Mutating a nanobody against a Dictyobacter fibronectin type-III domain

The surface covered by the nanobody lay mostly on the β-strands of a fibronectin type-III domain-containing protein from Dictyobacter, and took in neighboring loops and a helical stretch. All structures and binding outcomes here were computed, and none was tested experimentally.

Target: MVTSSHNEPGAGHNATLAGLRAKIYTTPTVHHNGVEGWTTYWQLSWEPIPAASRYLVYYATAEGVSATPHPTSEPQWRLSIATGIGSCETDRIEQEDYLLAAQLQVIIAAQFADGSLGTPSAPIAVGMILT

Starting nanobody: QVQLQESGGGSVQPGGSLTLSCAASGYNFEEQNFGWFRQAPGKENEGVAAISFILRSTTYADSVKGRFTISRDNAKDTVYLRMNSLKPEDTAIYYCASFGAVNSEDPDIEYWGQGTQVTVSS

In silico complex, binder last:
Amino acid sequence: MVTSSHNEPGAGHNATLAGLRAKIYTTPTVHHNGVEGWTTYWQLSWEPIPAASRYLVYYATAEGVSATPHPTSEPQWRLSIATGIGSCETDRIEQEDYLLAAQLQVIIAAQFADGSLGTPSAPIAVGMILT
Amino acid sequence: QVQLQESGGGSVQPGGSLTLSCAASGYNFEEQNFGWFRQAPGKENEGVAAISFILRSTTYADSVKGRFTISRDNAKDTVYLRMNSLKPEDTAIYYCASFGAVNSEDPDIEYWGQGTQVTVSS
């Protein structure tokens, strides 16, 4: 027999993100004019919070948290950290560039249908790999 | 509505210089990647330069490396292409385009300007 969970009204307010993963990958890009290029993405994913209507991603720096979040309806979000044209990675991000980008962080919170937010994640450095 | 407007095109002699501008409006400019593209008559579209949001990193087509410089001014919502040592083969319509740097509900969205003509007389 399955017992009831704590799915009271507002129960999602206590939910935190779990199962956070992060990876970097580069993929070909075909622009609308047919020109080929490439894009390097930093992609986050997490376990869905069942009651969430969407998730809000905020930039965070030493100076503060962004006023305007970026919403996503999926339990994932990605950021293009480099993009290029041409045949190779001639001007690609070096490892040091990834370390510099790590000074930029993001914070993620679920948003529920009533507009309330769940517990925000800890800050996540842009470019960090989490497995 | 996102709008991109190129300017700065024109005619110049070989060896000359031009700077193209791309004024953007209608979104968070600083969160976009940008590129310059061109098409000469009877030729396929060609990528010229790109600049990323996060790292401000730049890439260039081999044919323009060392001669062209892409840059962005987030305070003015403008992307530039400074073109030096122009050659007749640089003659084309030049387009700017933006590509979202952040995940969105429609991840394949691109915005394109209407183009500006650059002519390098032979």
């Amino acid at each position: 027999m399955v017992t009831s969970s704590h799915n009271e009204p507002g129960a999602g307010h206590n939910a935190t993100l779990a199962g956070l993963r992060a990876k970097i990958y580069t993929t070909p890009t075909v622009h609308h004019n047919g020109v080929e290029g490439w894009t390097t993405y930093w992609q986050l994913s997490w376990e869905p919070i069942p009651a969430a209507s969407r998730y809000l991603v905020y930039y965070a720096t030493a100076e503060g948290v962004s006023a305007t979040p970026h919403p996503t309806s999926e339990p994932q979000w990605r950021l293009s950290i480099a993009t290029g044209i041409g045949s190779c990675e001639t001007d690609r991000i070096e490892q040091e560039d990834y370390l510099l980008a790590a000074q930029l962080q993001v914070i993620i919170a679920a948003q529920f249908a009533d507009g309330s937010l769940g517990t925000p994640s800890a800050p996540i450095a842009v470019g960090m790999i989490l497995t | 509505q996102v709008q991109l407007q190129e300017s700065g095109g024109g005619s110049v002699q070989p060896g000359g210089s031009l700077t193209l501008s791309c004024a953007a409006s209608g979104y968070n400019f600083e969160e976009q990647n940008f590129g310059w593209f061109r098409q000469a008559p009877g030729k396929e579209n060609e990528g010229v330069a790109a600049i990323s949001f996060i790292l401000r990193s730049t890439t260039y087509a081999d044919s323009v490396k060392g001669r062209f410089t892409i840059s962005r001014d987030n305070a003015k919502d403008t992307v530039y292409l400074r073109m030096n040592s122009l050659k007749p083969e640089d003659t084309a319509i030049y387009y700017c385009a933006s590509f979202g740097a952040v995940n969105s509900e429609d991840p394949d969205i691109e915005y394109w300007g209407q183009g500006t003509q650059v002519t390098v007389s032979s």

Numbering ran sequentially along each chain, without an antibody scheme. Each candidate was built from the best design so far, the incumbent. Target residues are labeled as such, and all others are the binder's.

The first candidate had glutamine in place of Asn33 (CDR1), asparagine in place of Leu55 (CDR2) and serine in place of Ala101 (CDR3). Asn33 and the Ala101 backbone had hydrogen-bonded to target Ser80, while Leu55 lay against target Ile93, Asp97 and Ala101. Relative to the incumbent, these mutations greatly weakened the predicted association. No reliable pose emerged, so the cause stayed unclear.

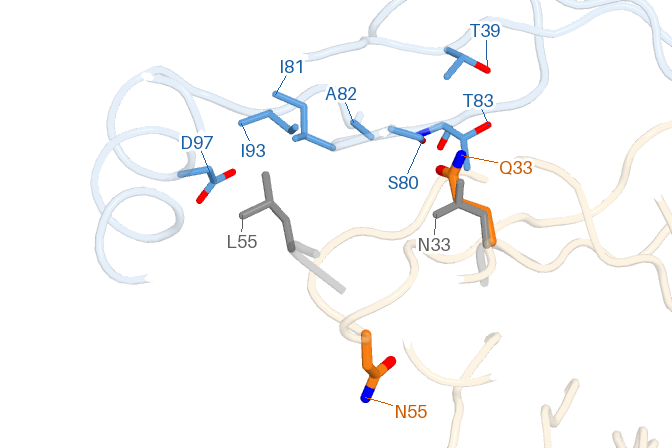
Gln33 and Asn55, laid onto the earlier pose near target Ser80 and Ile93, with old side chains gray, new ones orange and target residues blue. Throughout, dashed lines are the polar contacts of just the one model drawn; a bond that most other predictions lack is treated as absent in the text.

Next came tyrosine in place of Asn33, histidine in place of Thr58 and lysine in place of Thr59. Asn33 had touched target Ser80 and Thr83, Thr58 had no steady partner, and Thr59 had rested on target Trp38 and Gly84. With these in place, the modeled binder fell far short of the incumbent. It found no convincing pose, perhaps because larger side chains crowded positions 33 and 59.

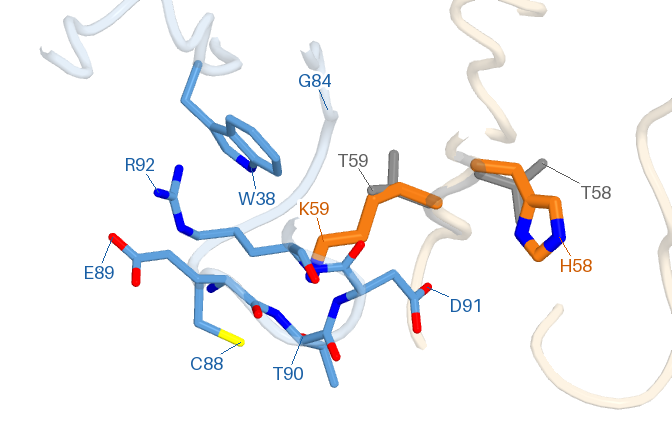
Lys59 and His58, laid onto the earlier pose near target Trp38 and Gly84.

Phenylalanine in place of Ile54 was evaluated with tyrosine in place of Phe99. Ile54 had contacted target Leu79 and Ile81, and Phe99 target His31. This candidate was predicted to bind more strongly and became the incumbent. Phe54 additionally reached target Ala101, Leu104 and Val126, while Tyr99 kept its contact and hydrogen-bonded to target Thr83. Either broader nonpolar burial or the added hydroxyl could have helped.

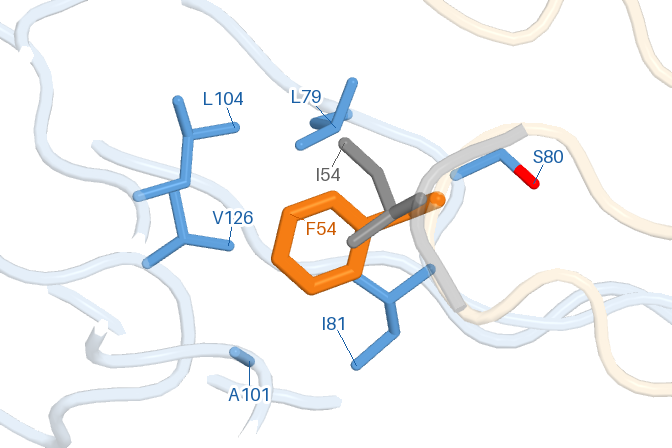
Phenylalanine in place of Ile54, with target Leu79, Ile81, Ala101, Leu104 and Val126.

CDR2 then received valine in place of Phe53, glycine in place of Leu55 and leucine in place of Arg56. Phe53 had touched target Leu79, Leu55 had by then settled on target Ile81 and Asp97, and Arg56 had no lasting contact. The computed outcome was an improvement, and all three were kept. Val53 still met target Leu79, Gly55 had no steady partner, and Leu56 lay against target Ile81, Leu99 and Leu104. Phe54 gained target Tyr59 but left target Ile81 and Ala101. The loop seemed to have repacked, with leucine suiting this greasy patch better than charged arginine.

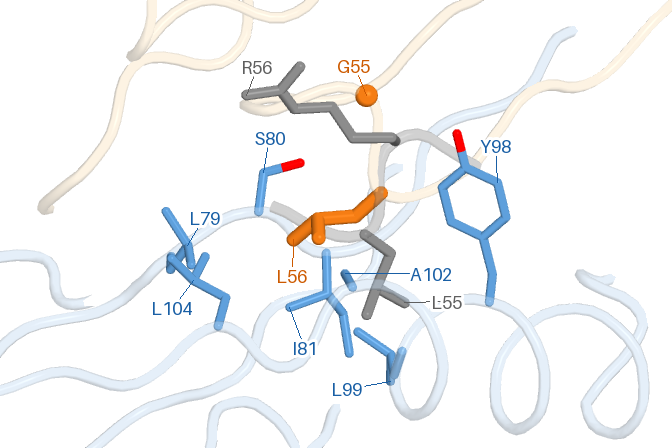
Leu56 and Gly55 near target Ile81, Leu99 and Leu104, with the old binder laid onto the new pose.

Another candidate carried aspartate in place of Asn33, which had bonded to target Ser80, and glycine in place of Ser57, which had rested on target Ala82. The pair rendered the binder less potent in the prediction. Asp33 preserved the asparagine's contacts, whereas Gly57 only grazed target Ile81. Lost packing, a looser loop or a partly buried charge might have been responsible.

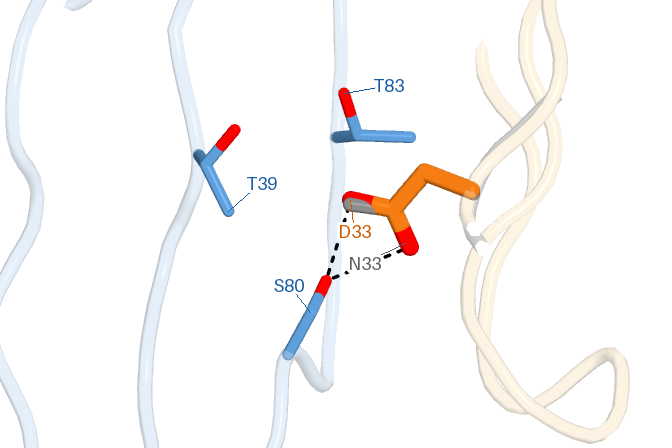
Aspartate in place of Asn33, with target Thr39, Ser80 and Thr83.

Phenylalanine in place of Ser52 was paired with isoleucine in place of Ala101. Ser52 had sat against target Ala82, and Ala101 had no steady contact in this incumbent. The modeled association was much weaker than the incumbent's, and no dependable pose was found. Both sites had lain beside the target strand running from Ser80 to Ala82, where there was probably little room for bulk.

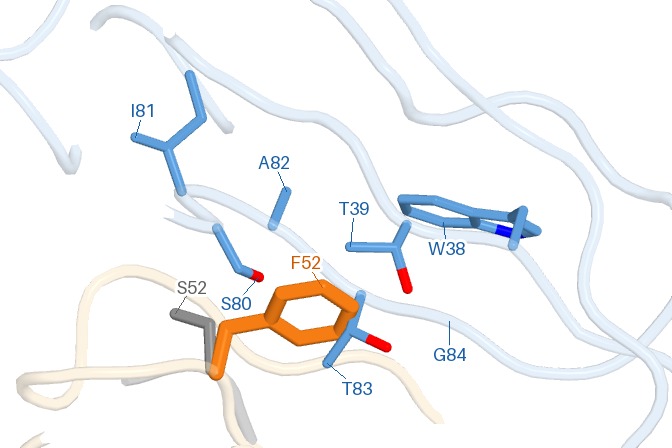
Phe52, laid onto the earlier pose near target Ser80, Ile81, Ala82 and Thr83.

The following candidate had tyrosine in place of Glu31 and proline in place of Gly100. Glu31 had hydrogen-bonded to target Tyr59 and His70, and Gly100 had brushed target Ser80. So mutated, the binder was predicted to outbind the incumbent, and replaced it. Tyr31 lay against target Tyr59, Pro69 and His70 and bonded to the backbone of target Thr68 and His70. Glu30 gained target Tyr59, and Phe54 target Thr61, although Asn103 lost a backbone bond to target Arg78. Pro100 scarcely touched target Tyr41, so any benefit from it may have come from stiffening CDR3.

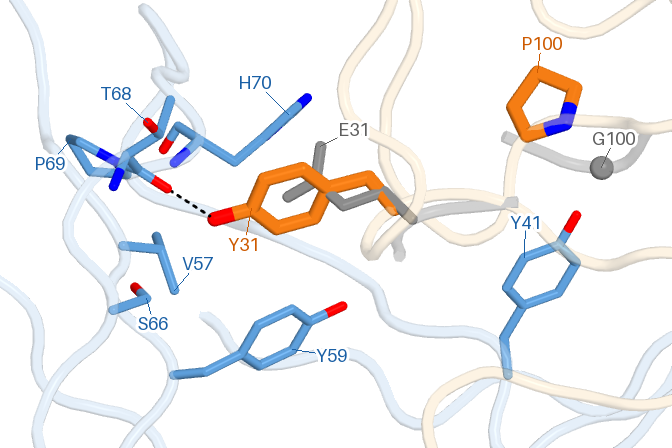
Tyr31 and Pro100, with target Tyr41, Tyr59, Thr68, Pro69 and His70.

Arginine in place of Glu30 was evaluated with lysine in place of Ser57. Glu30 had contacted target Tyr59, while Ser57 had touched target Ala82 and bonded to the backbone of target Thr83. Predicted binding was far weaker than the incumbent's. Arg30 and Lys57 formed salt bridges with target Glu63 and Glu89, respectively, but the pose shifted and Tyr31 lost its bonds to the target backbone. The charge pairs apparently could not repay the lost fit.

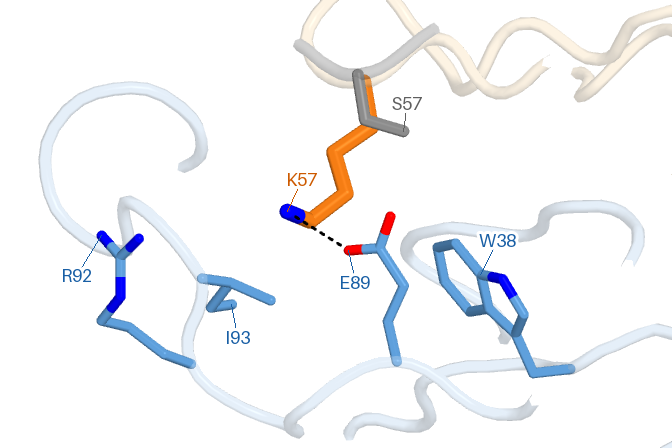
Lys57 near target Trp38 and Glu89, with the old binder laid onto the new pose.

The binder next took glutamate in place of Tyr31 and glycine in place of Ala101. Tyr31 had covered target Tyr59, Pro69 and His70, and the Ala101 backbone had paired with target Ser80. Computed binding was essentially unchanged, and the incumbent stayed. Glu31 bonded to target Tyr59 and His70, and Gly101 kept the backbone pairing. Glu30 lost its contacts, but Asn103 regained its bond to target Arg78, a possibly even trade. Since Pro100 remained, the earlier gain could not simply be credited to tyrosine.

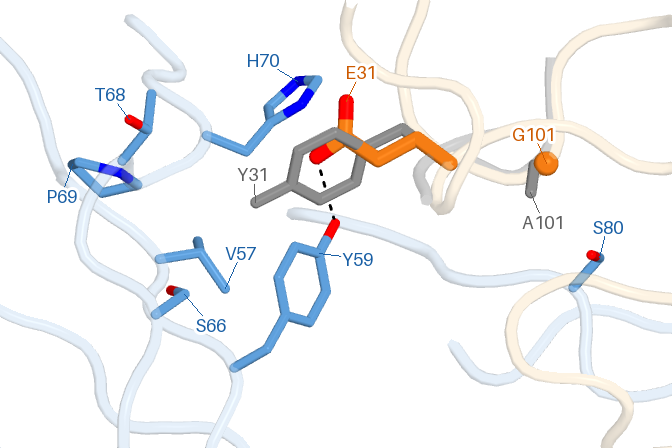
Glu31 and Gly101, with target Tyr59, His70 and Ser80.

Tyrosine in place of Phe54 came with threonine in place of Ser57. Phe54 had touched target Tyr59, Thr61 and Leu104, and Ser57 target Ala82 and Thr83. These left the predicted potency about where it was, and neither was kept. Tyr54 had the same partners, suggesting that the ring mattered more than a hydroxyl. Thr57 gave up the backbone bond but added contacts with target Ile93 and Tyr98.

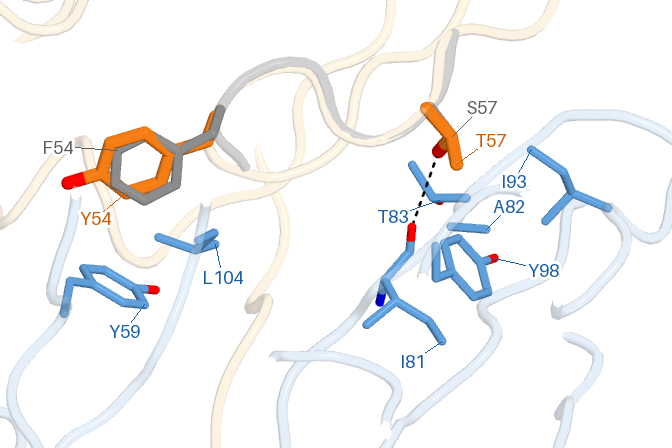
Thr57 and Tyr54, with target Tyr59, Ala82, Ile93, Tyr98 and Leu104.

A further candidate had glutamine in place of Tyr31, tyrosine in place of Ser52 and histidine in place of Thr59. Tyr31 had lain on target Tyr59 and His70, Ser52 had skimmed target Ser80 through Thr83, and Thr59 had met target Trp38, Thr83 and Gly84. Against the incumbent, the trio sharply weakened the predicted association, leaving no credible pose. Crowding at 52 or 59 was a plausible cause, consistent with the earlier enlargements there.

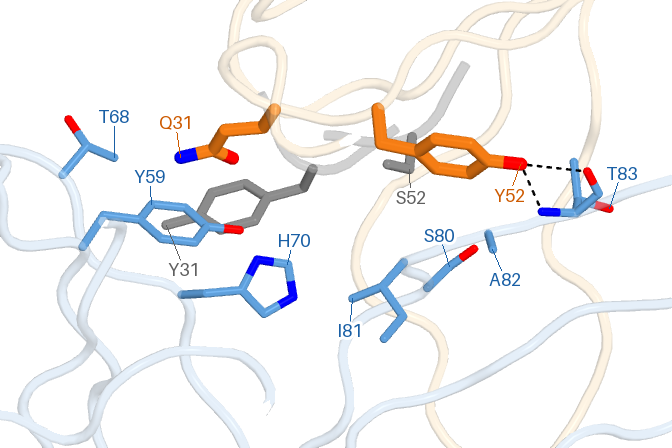
Gln31 and Tyr52, with target Tyr59, His70, Ser80 and Ala82.

Glutamate in place of Tyr31 and glycine in place of Ala101 returned, now with arginine in place of Thr58. Tyr31 had contacted the target's His70 region and Ala101 target Ser80, while Thr58 had no steady partner. With all three, the modeled binder roughly matched the incumbent, which was retained. Glu31 and Gly101 behaved much as before. Arg58, the only difference from that earlier candidate, made no lasting contact, which probably explained why it was tolerated.

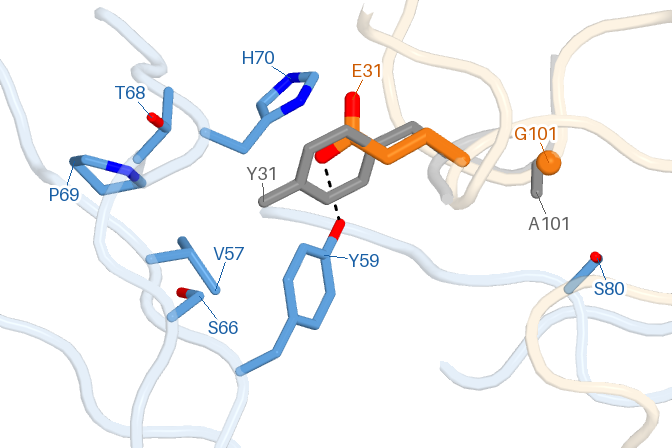
Glu31 and Gly101, with target Tyr59, Pro69, His70 and Ser80.

Phenylalanine in place of Ser57 was evaluated with proline in place of Ala101. The old residues had bonded to the backbone of target Thr83 and Ser80, respectively. This binder was expected to bind far more weakly than the incumbent. The pose moved, putting Phe57 on target Trp38 and Ile93, and Pro101 on target Tyr59 and Leu79. Proline lacks an amide hydrogen and may have broken the backbone pairing, while the ring may have been too large for position 57.

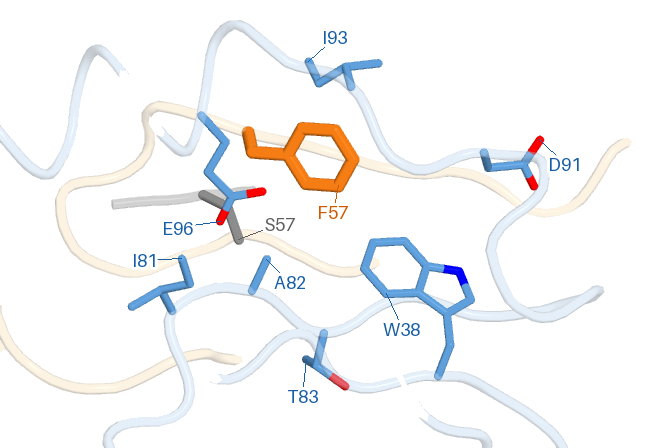
Phenylalanine in place of Ser57, with target Trp38, Ala82, Thr83 and Ile93.

Serine in place of Glu30, aspartate in place of Tyr31 and isoleucine in place of Phe54 were introduced together. All three old residues had leaned on target Tyr59. The outcome for predicted binding was a decline. Ser30 had no steady contact, Asp31 bonded only to target His70, and Ile54 just brushed target Leu104. Leu56 also lost target Ile81 and Leu104. The smaller side chains seemed unable to cover this surface.

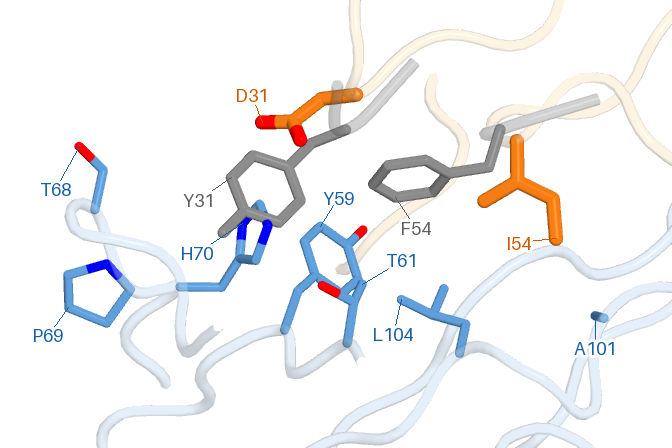
Asp31 and Ile54, with target Tyr59, Thr61, His70 and Leu104.

In CDR3, a candidate carried alanine in place of Pro107, asparagine in place of Asp108 and tryptophan in place of Ile109. Pro107 had grazed target Arg78 and Ile109 target His32, to which the Asp108 backbone had bonded. These rendered the modeled binder much less potent. Ala107 met target Thr39 and Trp109 bonded to target His31, but Asn108 lost its bond, and Glu30 and Tyr31 lost contacts. With gains and losses mixed, the contacts did not explain so large a drop.

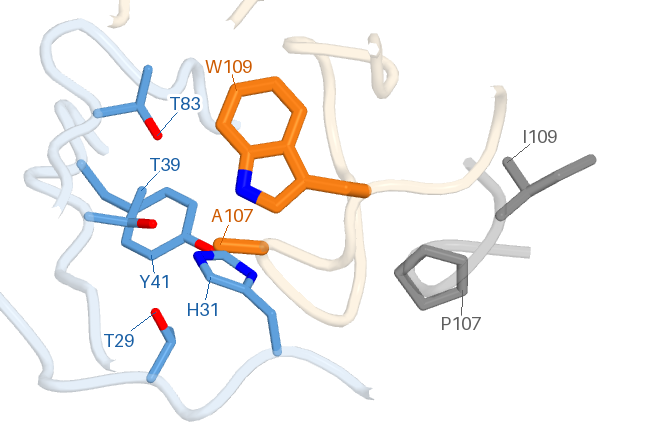
Ala107 and Trp109 near target His31 and Thr39, with the old binder laid onto the new pose.

The best design was therefore the incumbent carrying Tyr31, Val53, Phe54, Gly55, Leu56, Tyr99 and Pro100. It was predicted to bind far better than the starting nanobody, through a confidently modeled interface.

Final nanobody: QVQLQESGGGSVQPGGSLTLSCAASGYNFEYQNFGWFRQAPGKENEGVAAISVFGLSTTYADSVKGRFTISRDNAKDTVYLRMNSLKPEDTAIYYCASYPAVNSEDPDIEYWGQGTQVTVSS

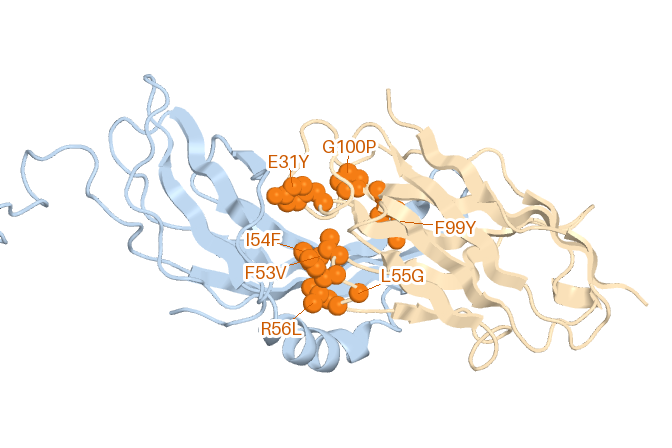
The final complex, with the target pale blue, the binder pale orange and side chains that differ from the start as orange spheres.

Overall, the predictions favored nonpolar cover for target Tyr59, Leu79, Ile81 and Leu104, with an aromatic ring at binder position 54 and Val53 and Leu56 beside it. Position 31 took tyrosine, or glutamate alongside Gly101, to reach target Tyr59 and His70. Tyr99, next to Pro100, bridged target His31 and Thr83. Phe37, Asn45, Glu110 and Trp112 held the target's His31 to Val35 stretch, though they were never varied.

Along target Ser80 to Gly84, the models preferred compact residues: Asn33, Ser52, serine or threonine at 57, Thr59, and alanine or glycine at 101. Since mutations always came in groups, individual credit remained an inference, but the predictions argued against bulk at those sites, proline at 101, and salt bridges that came at the cost of the pose.